# Designing a minibinder for a DUF6711 family protein

The binder covered a helix, a neighboring stretch of β-strand and nearby loops on the target, a DUF6711 family protein from Pumilibacteraceae. All structures and binding changes came from computation rather than laboratory measurement.

Target sequence: MDFFKVNGKKIKAPTELTVSPEILDKAERTVDGTMVVDIIGTKRKVDVSWEYLSKEDMTTLTKAIGGDKFAEITYHDNATGSLVTMTGRSEGLTYQPHYDWAKGKIMWKSVSVSFTER

Starting binder, 93 residues: GSGSKSIKFNVEYNDDGTVNVLIIAEFKDEDGNNKQVFEEFTMTIEEYEAILENGDPDEEEFKLFEGMPEEEQVEFLIKIMKEALEYQKRLEQ

In silico complex, binder last:
Amino acid sequence: MDFFKVNGKKIKAPTELTVSPEILDKAERTVDGTMVVDIIGTKRKVDVSWEYLSKEDMTTLTKAIGGDKFAEITYHDNATGSLVTMTGRSEGLTYQPHYDWAKGKIMWKSVSVSFTER
Amino acid sequence: GSGSKSIKFNVEYNDDGTVNVLIIAEFKDEDGNNKQVFEEFTMTIEEYEAILENGDPDEEEFKLFEGMPEEEQVEFLIKIMKEALEYQKRLEQ
Repeated sequence: MDFFKVNGKKIKAPTELTVSPEILDKAERTVDGTMVVDIIGTKRKVDVSWEYLSKEDMTTLTKAIGGDKFAEITYHDNATGSLVTMTGRSEGLTYQPHYDWAKGKIMWKSVSVSFTER
Repeated sequence: GSGSKSIKFNVEYNDDGTVNVLIIAEFKDEDGNNKQVFEEFTMTIEEYEAILENGDPDEEEFKLFEGMPEEEQVEFLIKIMKEALEYQKRLEQ
């Protein structure tokens, strides 16, 4: 099930969505040489991409991101099988023009954006 | 040869209600050398959204574009962005 929202607005289903956990830890060895790892905390980075977006879909995405410092996103987390909501900072909205020469219209190609958890 | 032309937009949202739109283009120039061009525009979010909604080149501009070498196509796209932004700023007056 493909699902993506930004600030409550449904966005075209991503071609790919990747969650990269940043685990903050502290690792040390005991006197017997065993590695002990303490988890201090985790933050998530969600990378979202679309192979193609129409002008309408791109406008919906950019309006949903808006000018707020942080955005609330909702995505389907494949690891848990559940919808997850995260507040994060949007970074690096990137895209390329794609011309439909027969119609003289721009589409957007290879669209991507990252959300780094607050 | 022009084996690897690319044009990419990178957009960063600022805390003050503006966005920085960076056009990154890679192409070969007239001498066959690889070139990379960066052009940055700062605009309000409203201006950016209007440009996305309304910024298609017209048919005559597309016909000229089709005939351009890669370097000129990149310059044309930058020109179109400049003109679109100027138009939006005039509407705000």

Each mutant was made from the parent, the best binder up to that point, and compared with it.

## 1. Binder position 11

Valine 11, in the binder's first strand, made backbone hydrogen bonds with target Leu93 and packed against Leu93 and Tyr95. Changing it to isoleucine gave a binder predicted to be on par with the parent, which was kept. The contacts persisted, as suited another β-branched hydrophobic residue.

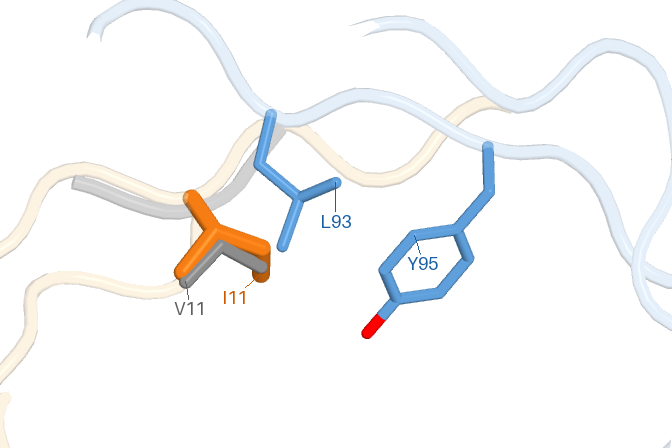
Valine 11 to isoleucine beside target Leu93 and Tyr95, with the old side chain gray, the new orange and target residues blue. These views use one predicted model apiece and draw its polar contacts as dashes; the discussion ignores those that don't recur across predictions.

## 2. Binder positions 8, 15 and 56

This mutant combined lysine 8 to arginine, aspartate 15 to asparagine and aspartate 56 to glutamate. Lys8 had rested against target Gln96, while the loop aspartates formed salt bridges with target Arg89 and Lys55, respectively. The mutant was predicted to bind less strongly. Glu56 kept its bridge, Arg8 only grazed the target, and Asn15 lay against target Lys69. Losing the Arg89 bridge may have mattered, but was not tested alone.

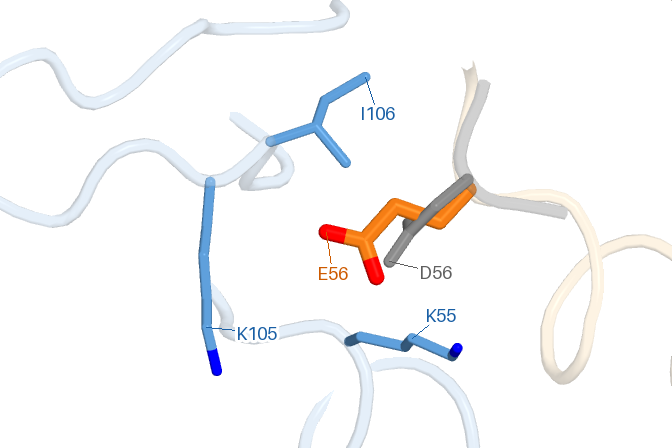
Aspartate 56 to glutamate with target Lys55, Lys105 and Ile106.

## 3. Binder position 45

Isoleucine 45, in the first helix, lay against target Gly67. Changing it to valine did not appreciably alter predicted binding. Valine touched both Gly66 and Gly67, so either side chain apparently covered this loop adequately.

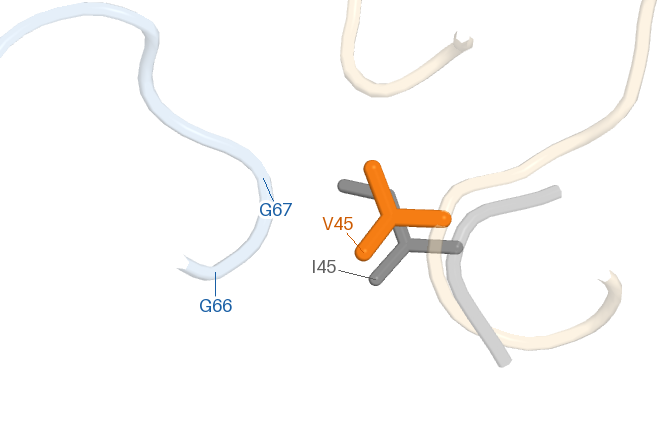
Isoleucine 45 to valine with target Gly66 and Gly67.

## 4. Binder position 10

Asparagine 10, in the first strand, brushed target Gly92, Leu93 and Thr94. Its mutation to phenylalanine likely disfavored complex formation in the model. The ring packed against Thr94, but binder Pro57 lost target Ile106, perhaps because the added bulk shifted the binder.

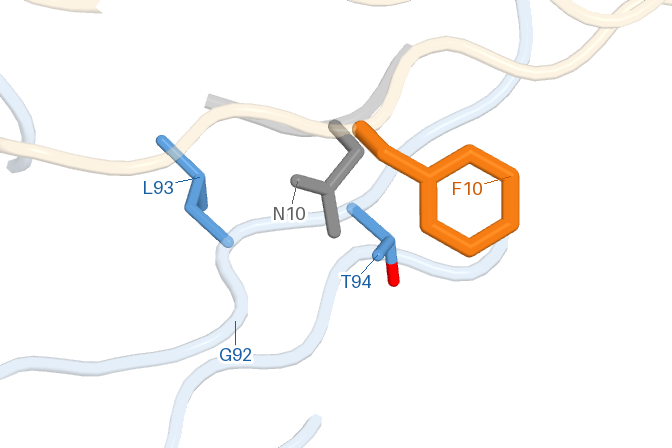
Asparagine 10 to phenylalanine with target Gly92, Leu93 and Thr94.

## 5. Binder positions 9, 52 and 53

The mutations were phenylalanine 9 to tyrosine, leucine 52 to asparagine and glutamate 53 to lysine. Phe9 had paired its backbone with target Tyr95 and touched Pro97, Leu52 had nestled against target Met58, Thr62 and Trp108, and Glu53 had formed a salt bridge with target Lys63. With all three introduced, binding was expected to weaken greatly. No reliable binding mode emerged. Added polarity at hydrophobic contacts and the charge reversal were both plausible causes.

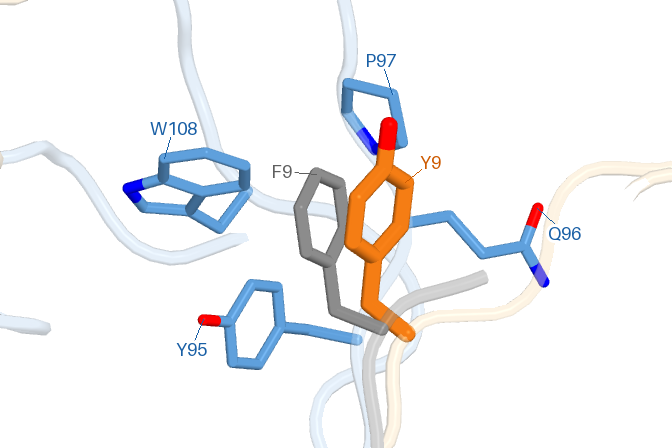
Phenylalanine 9 to tyrosine, overlaid on the parent's pose, with target Tyr95, Gln96, Pro97 and Trp108.

## 6. Binder position 57

Proline 57, in the loop between the helices, packed against target Ile106. With histidine there, the binder underperformed the parent in the prediction. His57 only skimmed target Lys55, suggesting that the lost hydrophobic contact had been useful.

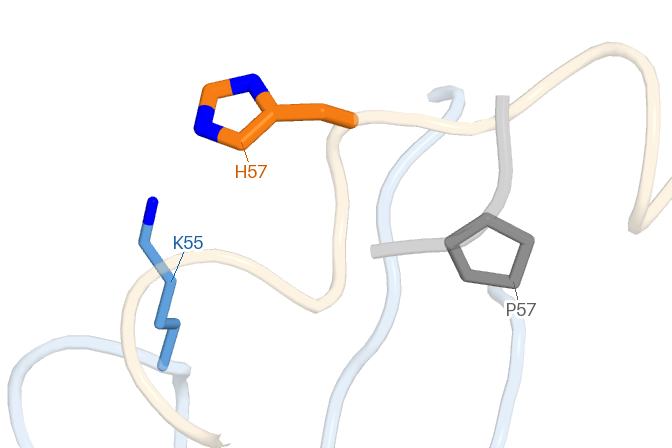
Proline 57 to histidine near target Lys55, with the parent overlaid on the mutant's pose.

## 7. Binder position 13

Tyrosine 13, in the first strand, rested on target Ile65 and Gly66. Changing it to methionine gave a far poorer predicted binder. The model could not place the mutant with confidence, suggesting that a flexible chain could not replace the broad ring.

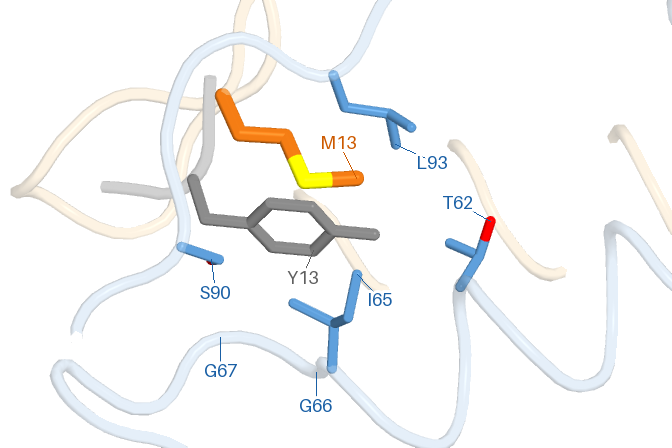
Tyrosine 13 to methionine with target Thr62, Ile65, Gly66, Gly67, Ser90 and Leu93.

## 8. Binder position 66

Glutamate 66, in the second helix, touched target Trp101. Bearing leucine instead, the binder had essentially unchanged predicted affinity. Leucine also reached Trp101, so the charge seemed dispensable.

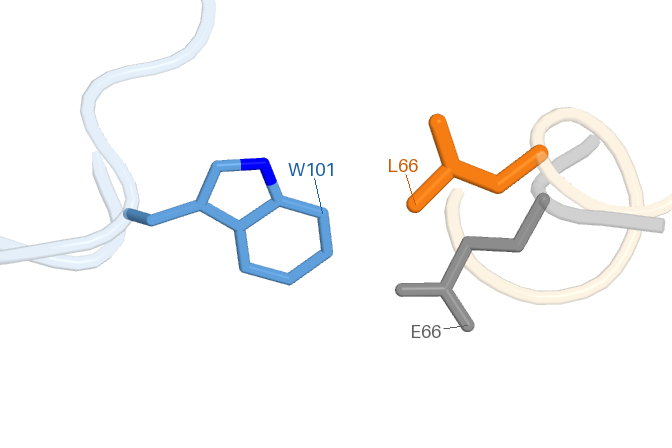
Glutamate 66 to leucine with target Trp101.

## 9. Binder position 49

Glutamate 49, in the first helix, lay against target Lys63. Mutating it to serine reduced predicted binding. Serine still touched Lys63, and binder Ile45 gained target Gly66, so the contacts offered no clear explanation.

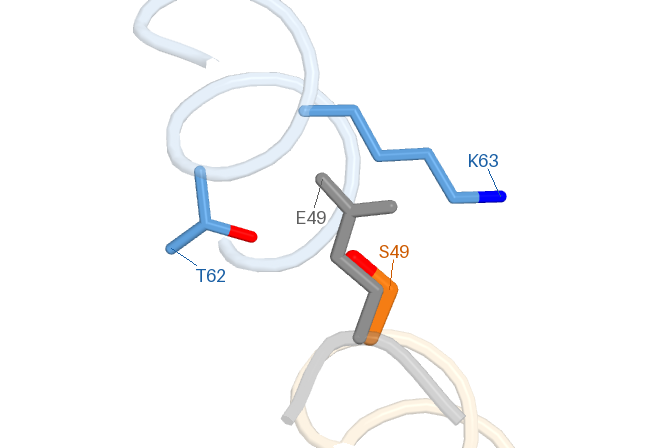
Glutamate 49 to serine with target Thr62 and Lys63.

## 10. Binder position 56

Aspartate 56 formed a salt bridge with target Lys55. Its mutation to asparagine likely left modelled complex formation unaffected. Asn56 gave up the bridge and took over target Ile106 from binder Pro57. The bridge was apparently expendable, and the parent remained the starting design.

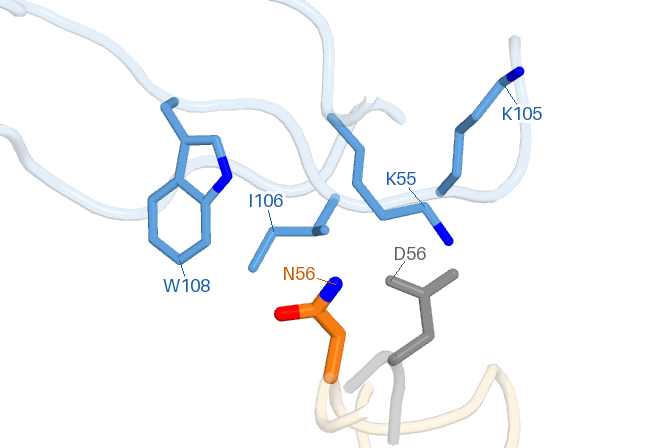
Aspartate 56 to asparagine with target Lys55, Lys105, Ile106 and Trp108.

## 11. Binder positions 45, 49 and 57

This mutant combined isoleucine 45 to glycine, glutamate 49 to asparagine and proline 57 to methionine. The old residues had touched target Gly67, Lys63 and Ile106, respectively. With these introduced, binding was expected to improve, and the mutant became the parent.

Asn49 hydrogen-bonded to target Thr62, Met57 kept the Ile106 contact, and Gly45 scarcely reached the target. Binder Asp15 also gained a salt bridge with target Lys69. The new hydrogen bond may have helped, but no mutation could be credited individually.

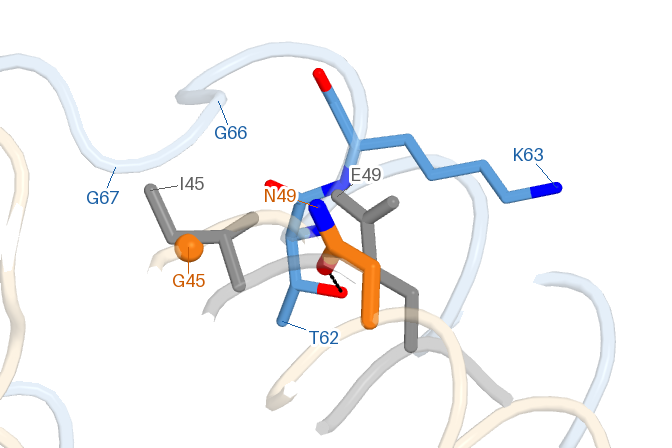
Glutamate 49 to asparagine and isoleucine 45 to glycine with target Thr62, Lys63, Gly66 and Gly67.

## 12. Binder position 62

Phenylalanine 62, in the second helix, packed against target Tyr99. With tryptophan there, the binder was predicted to outperform the parent, and replaced it. The larger ring spanned target Pro97, His98, Tyr99, Trp101 and Ile106, probably filling this ring-rich patch more completely. Binder Asp56 also gained a hydrogen bond to the Ile106 backbone.

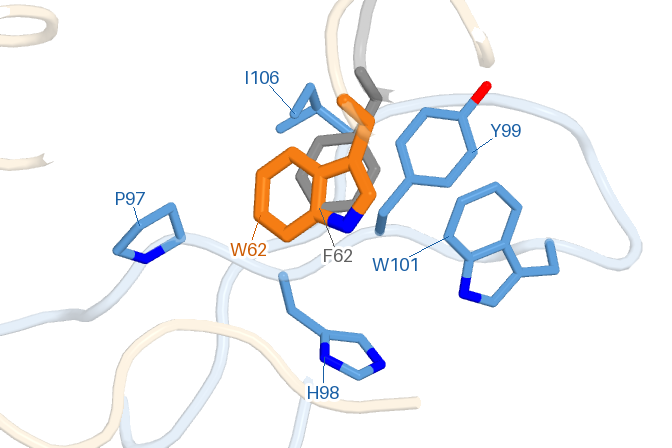
Phenylalanine 62 to tryptophan with target Pro97, His98, Tyr99, Trp101 and Ile106.

## 13. Binder positions 5, 8 and 48

The mutations were lysine 5 to asparagine, lysine 8 to methionine and tyrosine 48 to arginine. Lys5's backbone had hydrogen-bonded to target Gln96, Lys8 had touched target Thr94 and Gln96, and Tyr48 had packed on target Thr62 while hydrogen-bonding to Tyr95. The result was a far poorer predicted binder. The links to Gln96 and Tyr95 disappeared, as did binder Asp56's bond to target Ile106. Any of these losses could have contributed.

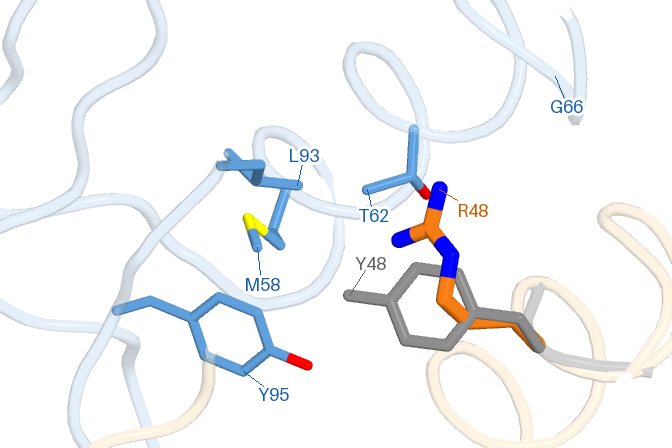
Tyrosine 48 to arginine with target Met58, Thr62, Gly66, Leu93 and Tyr95.

## 14. Binder position 45

Glycine 45 made only glancing contact with target Gly67. Bearing valine instead, the binder was predicted to bind more strongly, and became the parent. Valine covered target Gly66 and Gly67, while binder Val11 regained target Tyr95. Since valine had earlier matched isoleucine, this probably restored packing that glycine had given up.

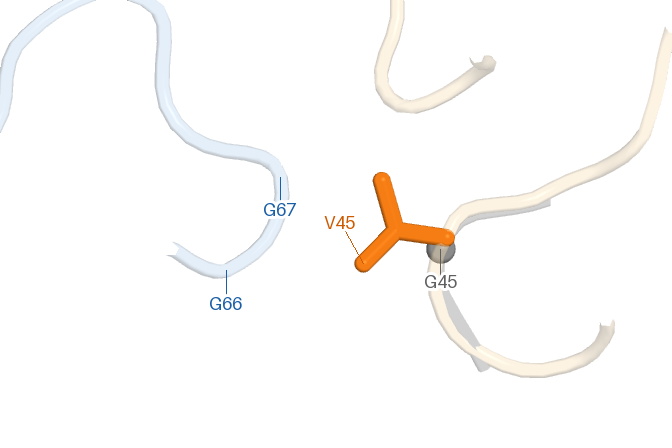
Glycine 45 to valine with target Gly66 and Gly67.

## 15. Binder position 13

Tyrosine 13 now packed against target Ile65 and Leu93. Mutating it to lysine sharply reduced predicted binding. Lysine left that hydrophobic patch and hydrogen-bonded to the backbone of target Asp68. As with methionine, the missing ring was the likely cause.

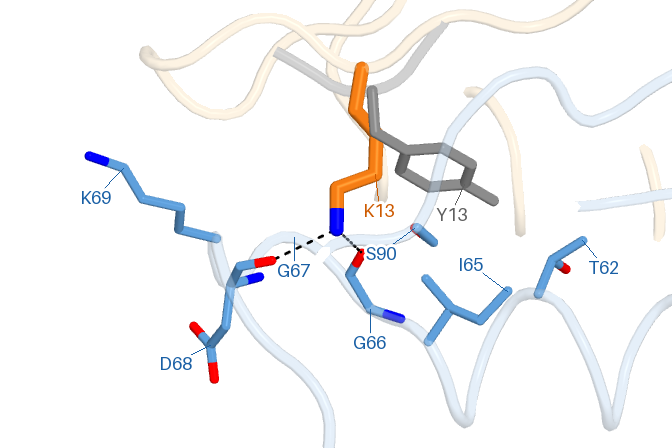
Tyrosine 13 to lysine with target Thr62, Ile65, Gly66, Gly67, Asp68, Lys69 and Ser90.

## 16. Binder position 66

Glutamate 66 by now just brushed target Trp101. Shortening it to aspartate likely disfavored complex formation in the model. Asp66 made no stable target contact, and binder Asp56 lost target Lys105 and Ile106. Aspartate suits helices less well than glutamate or leucine, which may explain the difference.

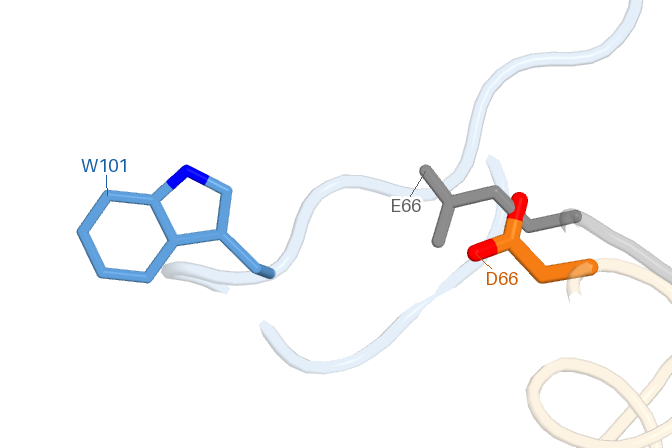
Glutamate 66 to aspartate with target Trp101.

## 17. Binder positions 10, 49 and 53

This mutant combined asparagine 10 to alanine, asparagine 49 to glutamine and glutamate 53 to lysine. Asn10 had touched target Thr94, Asn49 had hydrogen-bonded to target Thr62, and Glu53 had packed on target Thr59 and bridged to Lys63. With all three introduced, binding was expected to weaken greatly. Gln49 still bonded to Thr62 and Ala10 hardly touched the target, while Lys53 lost both Thr59 and the salt bridge. Repulsion from the target's lysines was plausible, although this reversal was never tested alone.

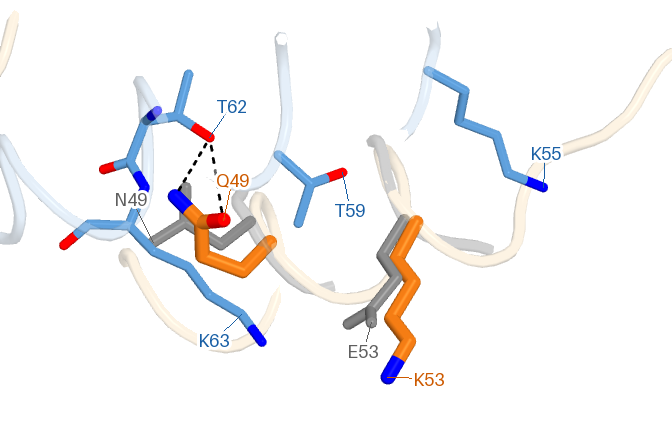
Asparagine 49 to glutamine and glutamate 53 to lysine with target Lys55, Thr59, Thr62 and Lys63.

## The final design and the target's preferences

Mutant 14 was the best overall, with a confidently modelled interface and far better predicted binding than the start. It carried isoleucine 45 to valine, glutamate 49 to asparagine, proline 57 to methionine and phenylalanine 62 to tryptophan.

Final binder: GSGSKSIKFNVEYNDDGTVNVLIIAEFKDEDGNNKQVFEEFTMTVEEYNAILENGDMDEEEWKLFEGMPEEEQVEFLIKIMKEALEYQKRLEQ

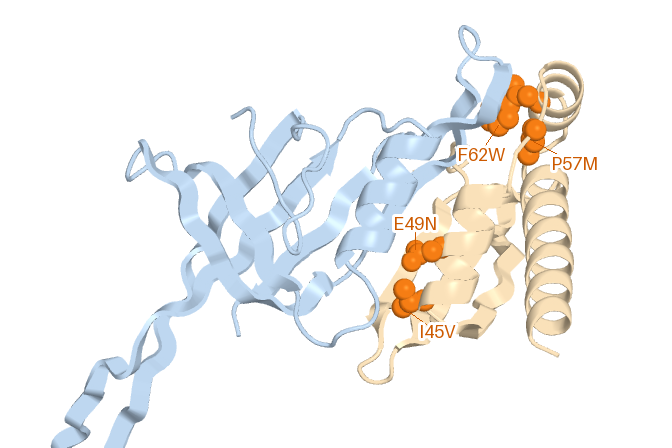
The final complex, with the target pale blue, the binder pale orange and side chains that differ from the start as orange spheres.

The predictions favored a binder strand paired with target Leu93 and Tyr95, carrying Phe9, valine or isoleucine at 11, and tyrosine at 13 against the hydrophobic patch at target Ile65. They also favored a branched hydrophobic residue at binder position 45 over the target's glycine loop, and tryptophan at 62 against the target's Pro97 to Trp101 stretch.

Support for binder Asp15, Tyr48, Asn49, Leu52, Glu53 and Met57 came only from combined mutations. Their contacts suggested keeping acids opposite target Arg89 and Lys63, hydrogen-bonding side chains facing Thr62 and Tyr95, and hydrophobic packing on Trp108.

In the binder, the predictions argued against methionine or lysine at 13, phenylalanine at 10, glycine at 45, serine at 49, histidine at 57, aspartate at 66 and, less certainly, lysine at 53.